Client: The target is a DUF4369 domain-containing protein from Bacteria division WOR-3, possibly just one domain of it.

Its sequence is: MNVLMLLLLCTRLELFFLKDSPDLMVRITSEVKSDRVQLYYSFKGTDWDTMNLSANNNVFEARIKAPDKFKLIGAYFAYPDGVIDDNKGELYLHEISISPRMILPFSLSQLEVMVDQAKSKITKHTHVDEAVMLLDYVDEMLGELPYVENTMIELNRNIIRSNIENLRQILK

The starting 72-residue minibinder is: DDEIKEELRELKSEVKKILRKAEREIEYFKRATRSLPPAARGKNKPYQILKEIIFIAKVTLNSIDIALELLD

The two are predicted to dock like this:
Amino acid sequence: MNVLMLLLLCTRLELFFLKDSPDLMVRITSEVKSDRVQLYYSFKGTDWDTMNLSANNNVFEARIKAPDKFKLIGAYFAYPDGVIDDNKGELYLHEISISPRMILPFSLSQLEVMVDQAKSKITKHTHVDEAVMLLDYVDEMLGELPYVENTMIELNRNIIRSNIENLRQILK
Amino acid sequence: DDEIKEELRELKSEVKKILRKAEREIEYFKRATRSLPPAARGKNKPYQILKEIIFIAKVTLNSIDIALELLD
């Protein structure tokens, strides 16, 4: 196993903007040989859409029509036998950068870091206005977060929300 | 106050042990049920209980951290 193959196995689902278009391209490189996968994607909460994709040289590609405005997209896919690749329960999450316009991998750990930064500011009574801005931003991202009911990502979403509420109570 | 902080640190250690054990059990369960849709897995009672334990443990750990910081 060479290092390049290990790096390629780090993300099996990629998203990028198509040139001169509001649309996204999804690219899936499956670990398992399959002629097709079913793609699931969401721009918000539990509102999931699906597509059936066929392989071209073990690569599945599809064009996704995106809303005019969105902050996050979540994705996962399933093989015909029902086995799901949901990125070990974290989903394939991506965030939208607005300056410049880019789509970037995203994880809930990024939000957890922001809450930890806010916690430090609040408990040390320094830069509390910045802490409130961090908590407001994380709340907005959680409000948009794609998730699947009864999963670990839903649990983690609820944990972060509870931790934010605890911090806001301290500020009152 | 030093006594309270030490008791909070001991409590934190015990909650971490519970959290680690619950996380190991839920990871095993996820591997054993890989072929099930996530919603079907979510209906399993032991899985629901493990999620509740993880939720309570992580929120409790955050509260302990806040208390320790405020006592400094």
């Amino acid at each position: 196993m060479n290092v390049l193959m290990l790096l390629l196995l780090c993300t099996r689902l990629e998203l990028f903007f198509l040139k001169d278009s509001p649309d996204l391209m999804v690219r899936i490189t499956s670990e398992v040989k399959s002629d097709r996968v079913q793609l699931y994607y969401s721009f918000k909460g539990t509102d999931w859409d699906t597509m059936n994709l066929s392989a071209n040289n073990n690569v599945f590609e599809a064009r996704i029509k995106a809303p005019d405005k969105f902050k996050l997209i979540g994705a996962y896919f399933a093989y015909p036998d029902g086995v799901i690749d949901d990125n070990k329960g974290e989903l394939y999450l991506h965030e939208i950068s607005i300056s410049p316009r880019m789509i970037l991998p995203f994880s809930l750990s990024q939000l957890e870091v922001m809450v930890d930064q806010a916690k430090s500011k609040i408990t040390k009574h320094t830069h509390v206005d910045e802490a409130v801005m961090l908590l407001d931003y994380v709340d907005e991202m959680l409000g948009e977060l794609p998730y699947v009911e009864n999963t670990m990502i839903e649990l983690n979403r609820n944990i972060i929300r509870s931790n934010i509420e605890n911090l806001r109570q301290i500020l009152k | 106050d030093d006594e309270i902080k030490e008791e909070l640190r001991e409590l934190k250690s015990e909650v971490k042990k519970i959290l680690r054990k619950a996380e190991r059990e839920i990871e095993y369960f996820k591997r054993a049920t890989r072929s099930l849709p996530p919603a079907a897995r979510g209906k399993n009672k032991p899985y629901q209980i493990l999620k509740e334990i993880i939720f309570i443990a992580k929120v409790t750990l955050n509260s302990i951290d806040i208390a320790l910081e405020l006592l400094d």

Where does it sit?

Consultant: Its third helix lies against the target's helices around K119 and L155 to I170, while its second reaches I84 and the loop at V148. All structures and outcomes here are computed predictions, not measurements.

Client: Is the G42H variant predicted to bind worse than the starting design, our baseline?

Consultant: Yes, worse. The binder's G42, in helix 2, only grazes the target's N150, and with histidine no reliable pose emerges. There may be little room for a side chain there.

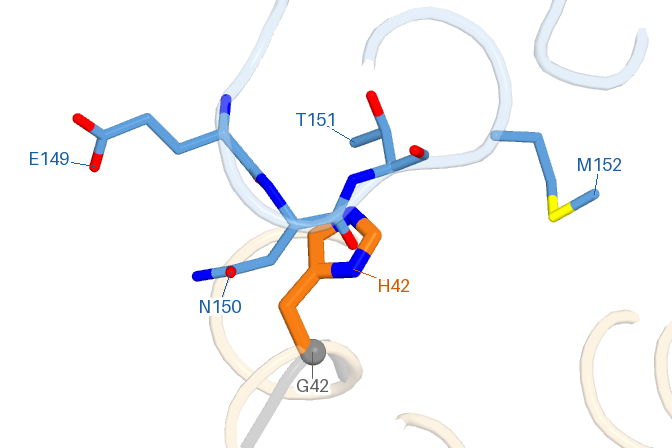
G42H laid onto the earlier pose near target N150 and T151, with the old residue gray, the new orange and target residues blue. Only one of the repeated predictions is pictured each time, with dashes for its possible hydrogen bonds; the discussion ignores those that don't recur across predictions.

Client: Does N62T weaken or strengthen predicted binding?

Consultant: Neither; it's steady, so the baseline stays. The binder's N62, in helix 3, hydrogen-bonds to target K119 and N163. Threonine keeps the bond and packing with N163, suggesting that the bond to K119 is dispensable.

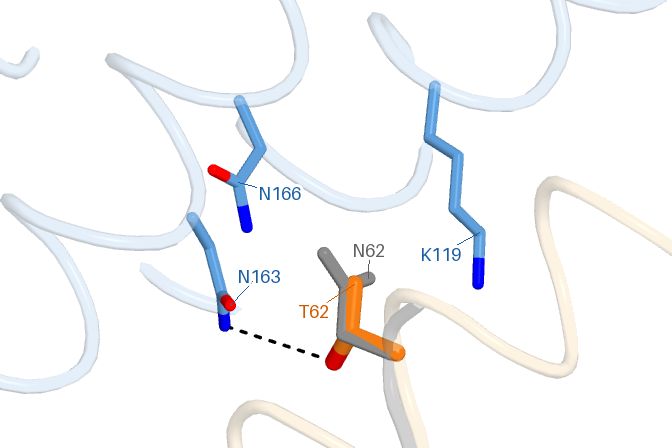
N62T beside target K119, N163 and N166.

Client: Tell me whether modelled binding rises after N62K.

Consultant: No, it falls, and the binder's placement becomes uncertain. Lysine puts a positive charge where asparagine bonds to the target's K119, so repulsion is a plausible cause.

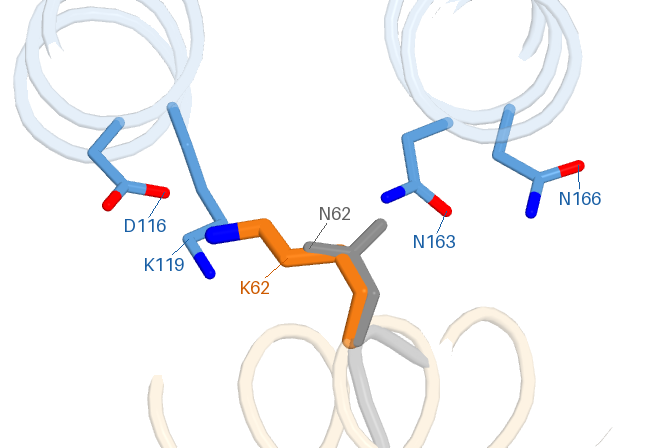
N62K laid onto the earlier pose near target K119 and N163.

Client: Good or bad for predicted binding: S35D/I54T/F55R?

Consultant: Bad, with no dependable pose. The binder's loop residue S35 makes little contact, but I54 and F55 in helix 3 both rest on target L155, and F55 also meets N158, I159 and S162. Polar replacements probably suit this largely hydrophobic patch poorly, though no single mutation can be blamed.

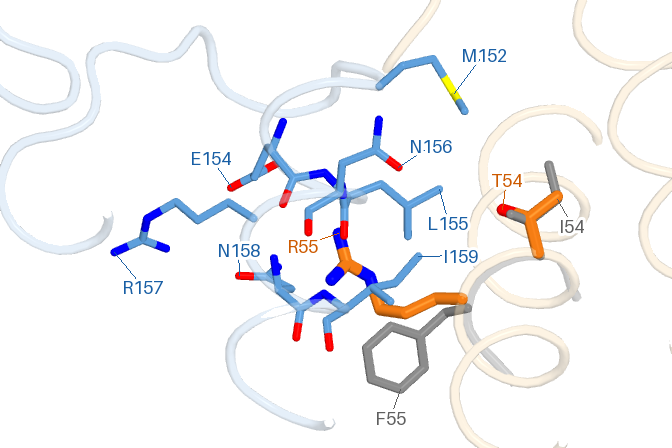
F55R and I54T laid onto the earlier pose near target L155, N158 and I159.

Client: Is S35K expected to bind worse than the baseline?

Consultant: No, better, and it becomes the baseline. Serine only brushes the target's strand at G82 and V83, whereas lysine packs against both, probably thanks to its longer reach.

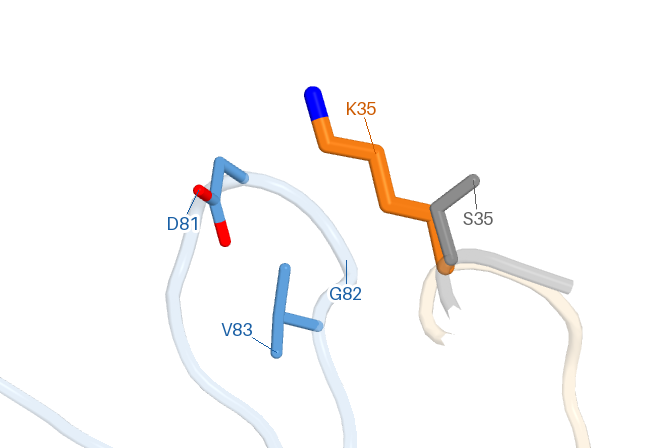
S35K beside target D81, G82 and V83.

Client: Does K35W/G42Q weaken or strengthen computed binding?

Consultant: It weakens it greatly, leaving no trustworthy pose. A bulky ring replaces the lysine lying on target G82 and V83, and glutamine adds volume near target N150. Either could disturb the fit.

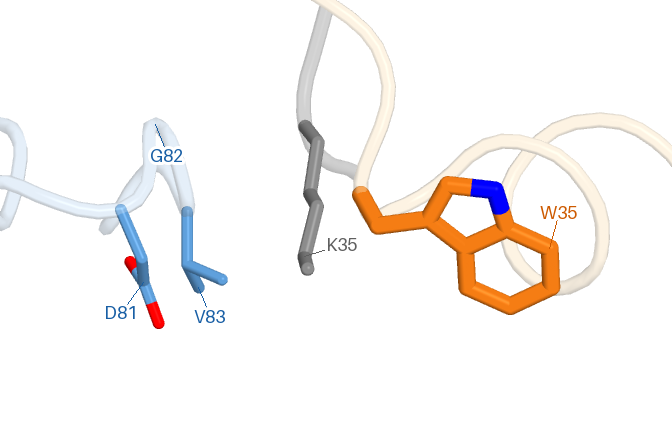
K35W beside target D81, G82 and V83.

Client: Does predicted binding rise after F55T?

Consultant: No, it falls sharply, and the binder has no clear placement. Small, polar threonine presumably cannot cover target L155, N158, I159 and S162 as the ring does. This round shows that F55 matters in its own right.

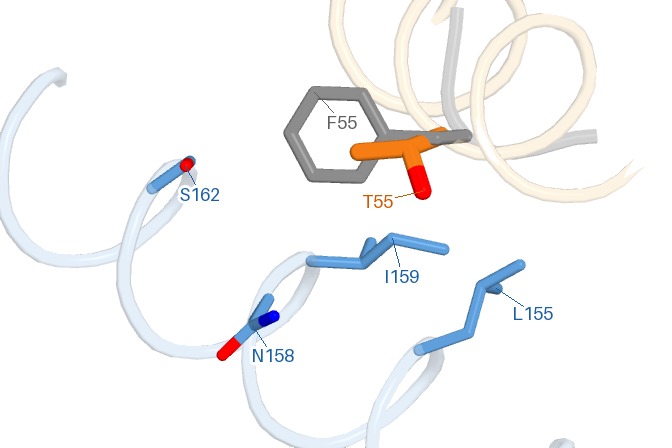
F55T beside target L155, N158, I159 and S162.

Client: Good or bad for modelled binding: K35E/L70N?

Consultant: Very bad, and the pose is unreliable. The charge reverses beside target G82 and V83, where nearby D81 might repel glutamate. Helix 3 also loses the leucine resting on target T123, so either mutation could be responsible.

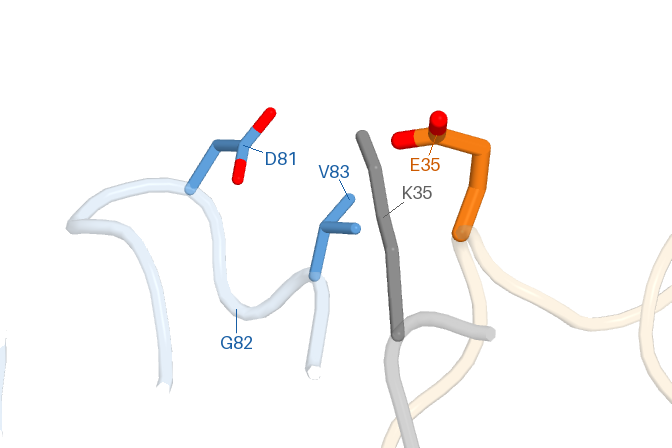
K35E laid onto the earlier pose near target D81, G82 and V83.

Client: Is A39K/Y47N predicted to bind worse than the baseline?

Consultant: Yes, worse, without a convincing pose. The binder's A39 in helix 2 and Y47 in helix 3 only skim the target's loop around N150 and T151. Such light contacts don't explain the loss.

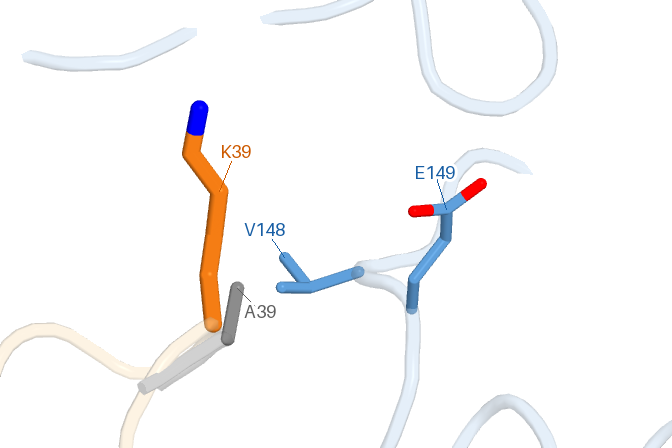
A39K beside target V148 and E149.

Client: Does K58R/N62F weaken or strengthen predicted binding?

Consultant: It strengthens it greatly, and both mutations join the baseline. In helix 3, arginine keeps lysine's packing on target I159 and adds a salt bridge to E112 and a hydrogen bond to N156. Phenylalanine trades asparagine's hydrogen bonds for packing against target V115, K119, N163 and L167, apparently filling a partly hydrophobic surface. Elsewhere, the binder's S63 gains a hydrogen bond to target N166. This round cannot divide the credit.

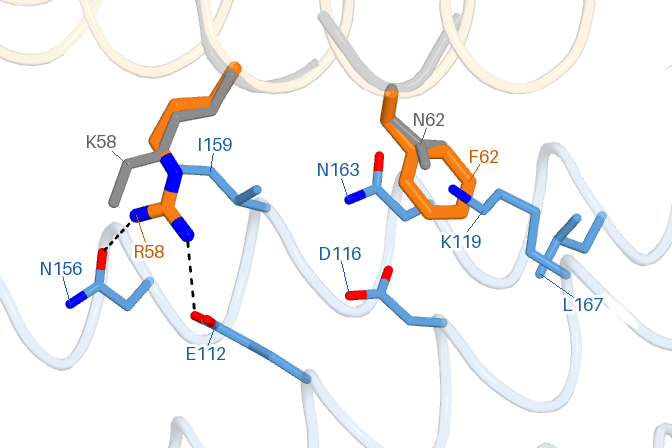
N62F and K58R among target E112, K119, N156, I159, N163 and L167.

Client: Tell me whether computed binding rises after L36Q.

Consultant: No, it stays flat, and the baseline keeps leucine. Either residue in this binder loop scarcely reaches target I84.

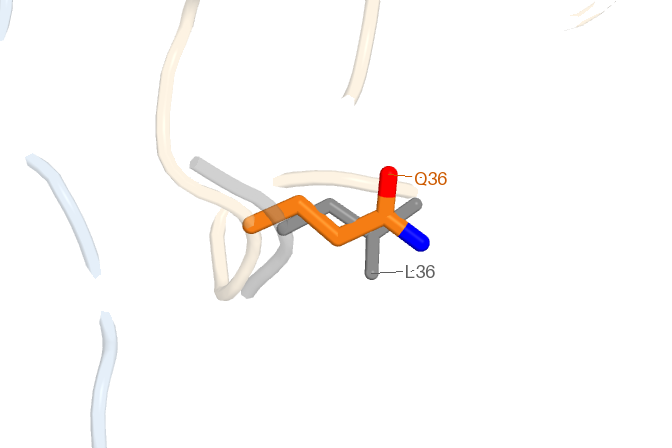
L36Q, with no target residue close enough to be drawn.

Client: Good or bad for predicted binding: K51L?

Consultant: Neither, so K51 stays. This helix 3 lysine hydrogen-bonds to the backbone of target N150 and lies against M152 and L155. Leucine just packs against N150, and the binder's I26 loses target M152. Those contacts seem replaceable.

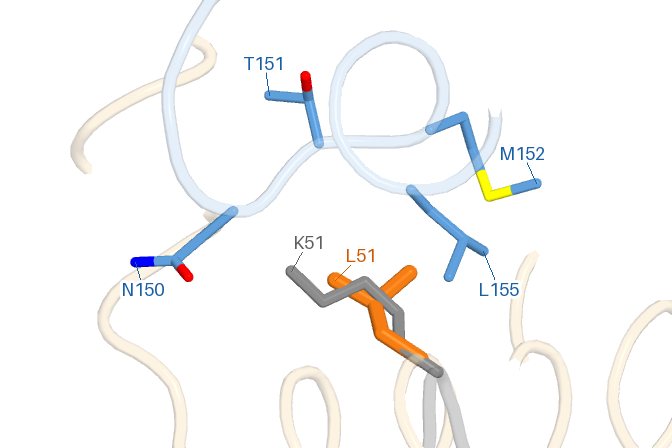
K51L beside target N150, M152 and L155.

Client: Is F55A/E69D expected to bind worse than the baseline?

Consultant: Yes, far worse. Alanine still meets target L155 and I159 but loses N158 and S162. Further along helix 3, aspartate keeps E69's salt bridge to target K119 but loses its hydrogen bond to T123. A new salt bridge from binder R41 to target D86 doesn't compensate. The result echoes F55T, though both shortened side chains may contribute.

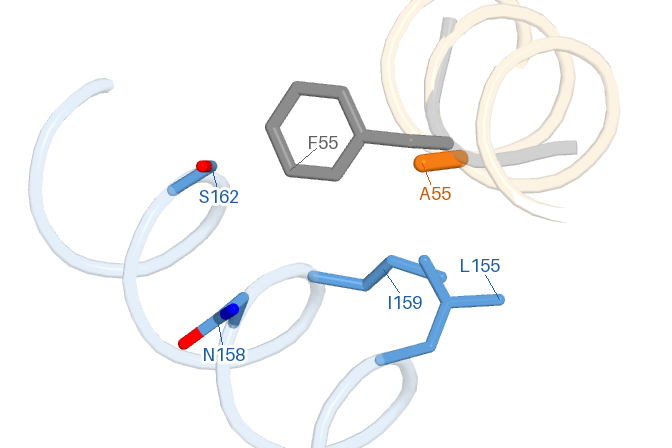
F55A beside target L155, N158, I159 and S162.

Client: Does F62T weaken or strengthen modelled binding?

Consultant: It weakens it severely. Threonine hydrogen-bonds to target N163 but gives up V115, K119 and L167, and the binder's K35, P38 and S63 lose contacts too. Since R58 is still present, this isolates the value of F62. Threonine can stand in for asparagine here, but apparently not for the ring's broad packing.

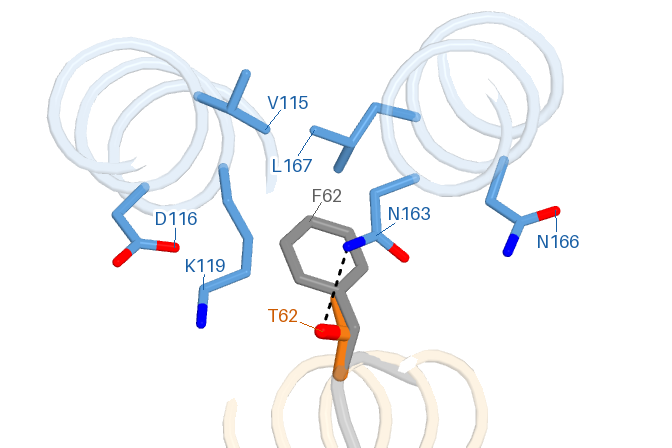
F62T beside target V115, K119, N163 and L167.

Client: Does predicted binding rise after K30M/L36Q/V59T?

Consultant: Yes, it rises, and all three enter the baseline. In helix 1, residue 30 shifts from grazing target K88 and M152 to grazing D86 and G89. Residue 36 still brushes target I84, and residue 59 in helix 3 still brushes I159, S162 and N163. These contacts don't explain the gain, which may be indirect: binder P38 now meets target T151, and binder Y47 hydrogen-bonds to the backbone of N150.

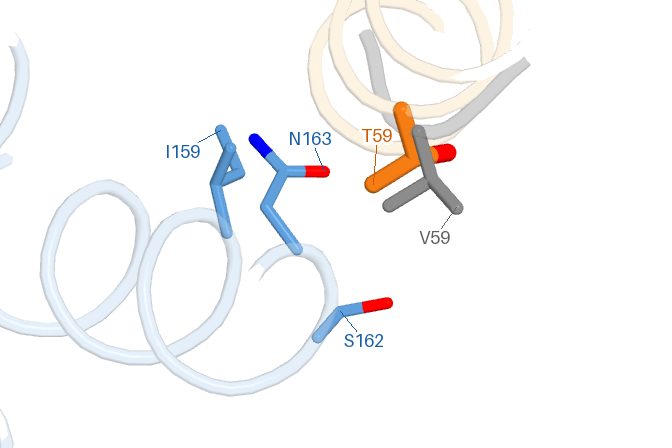
V59T beside target I159, S162 and N163.

Client: Good or bad for computed binding: F62L/S63K/D65N?

Consultant: Very bad. Leucine keeps target K119 and N163 but misses V115 and L167. Lysine forfeits serine's hydrogen bond to target N166, and residue 65 loses its now faint contact with K119. Contacts around the target's N150 loop also rearrange. Reduced packing at binder position 62 fits the F62T result, but isn't isolated here.

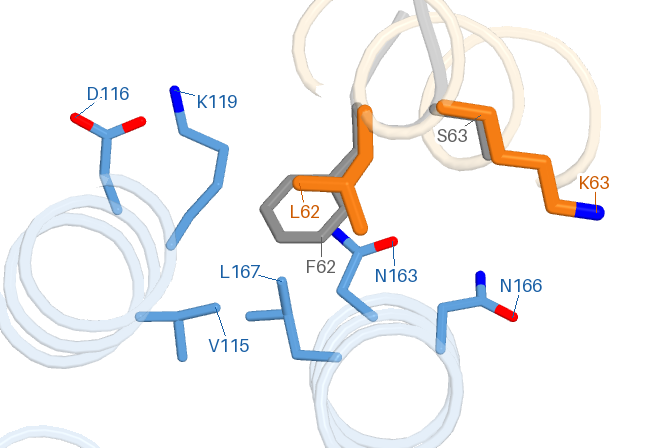
F62L and S63K among target V115, K119, N163, N166 and L167.

Client: Is M30K/K35M/E69Y predicted to bind worse than the baseline?

Consultant: Yes, much worse. Tyrosine still lies on target T123 but loses glutamate's hydrogen bond there and its salt bridge to K119. Methionine at 35 keeps target V83 but not G82, and the binder's R34, P38 and L70 lose packing. The restored K30 meets target M152 and binder D65 pairs with K119, but these gains seem insufficient. The blame can't be assigned to one mutation.

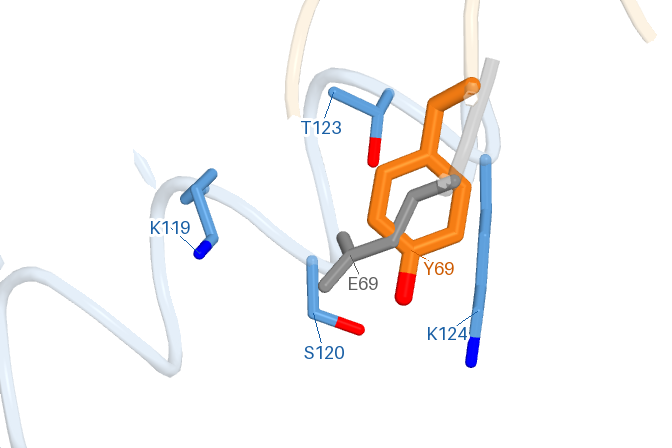
E69Y beside target K119, S120, T123 and K124.

Client: Does R58T/F62Y weaken or strengthen predicted binding?

Consultant: It weakens it greatly. Threonine retains target I159 but loses the salt bridge to E112 and the hydrogen bond to N156. Tyrosine keeps most of phenylalanine's contacts but not target V115. The missing arginine, the added hydroxyl or both could account for it.

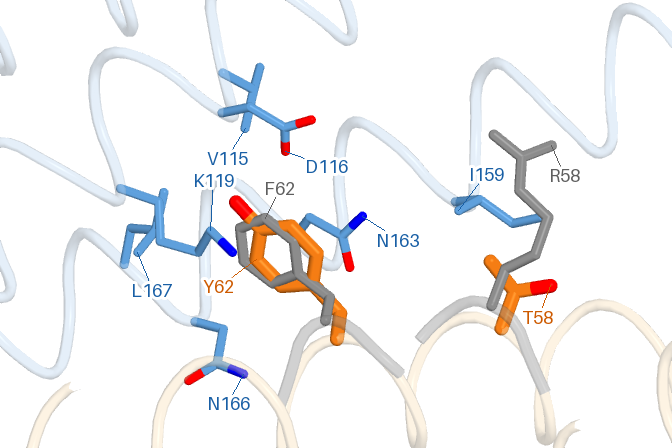
F62Y and R58T among target V115, K119, I159, N163 and L167.

Client: Which design comes out best overall?

Consultant: The one carrying K30M/S35K/L36Q/K58R/V59T/N62F, which has a confidently modelled interface and is predicted to bind far better than the start.

Its sequence is: DDEIKEELRELKSEVKKILRKAEREIEYFMRATRKQPPAARGKNKPYQILKEIIFIARTTLFSIDIALELLD

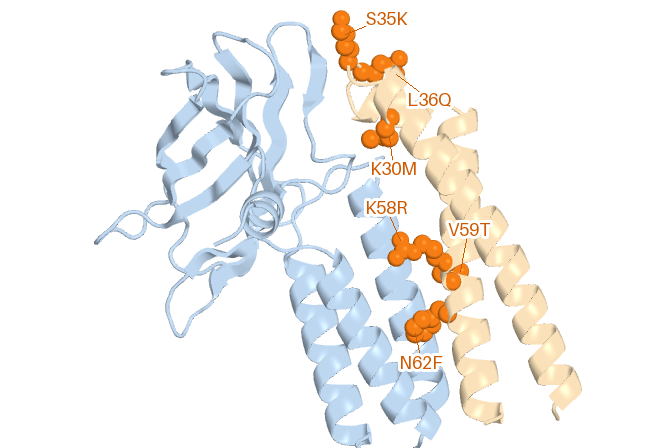
The final complex, with the target pale blue, the binder pale orange and side chains that differ from the start as orange spheres.

Client: What does this target want from a binder?

Consultant: The predictions favor two phenylalanines on helix 3: F55 over target L155 and I159, and F62 across V115, K119, N163 and L167. They also favor lysine at binder position 35, against target G82 and V83. Single mutations support all three.

Around the rings, they favor long side chains of complementary charge, with binder R58 reaching target E112 and binder E69 reaching K119, plus S63 bonding to target N166. That evidence comes only from combined mutations. Binder position 36 tolerates glutamine, and 51 tolerates leucine.

The predictions argue against shrinking either ring, putting lysine at binder position 62 beside the target's K119, or replacing the binder's G42 with something bulky next to the target's N150 loop.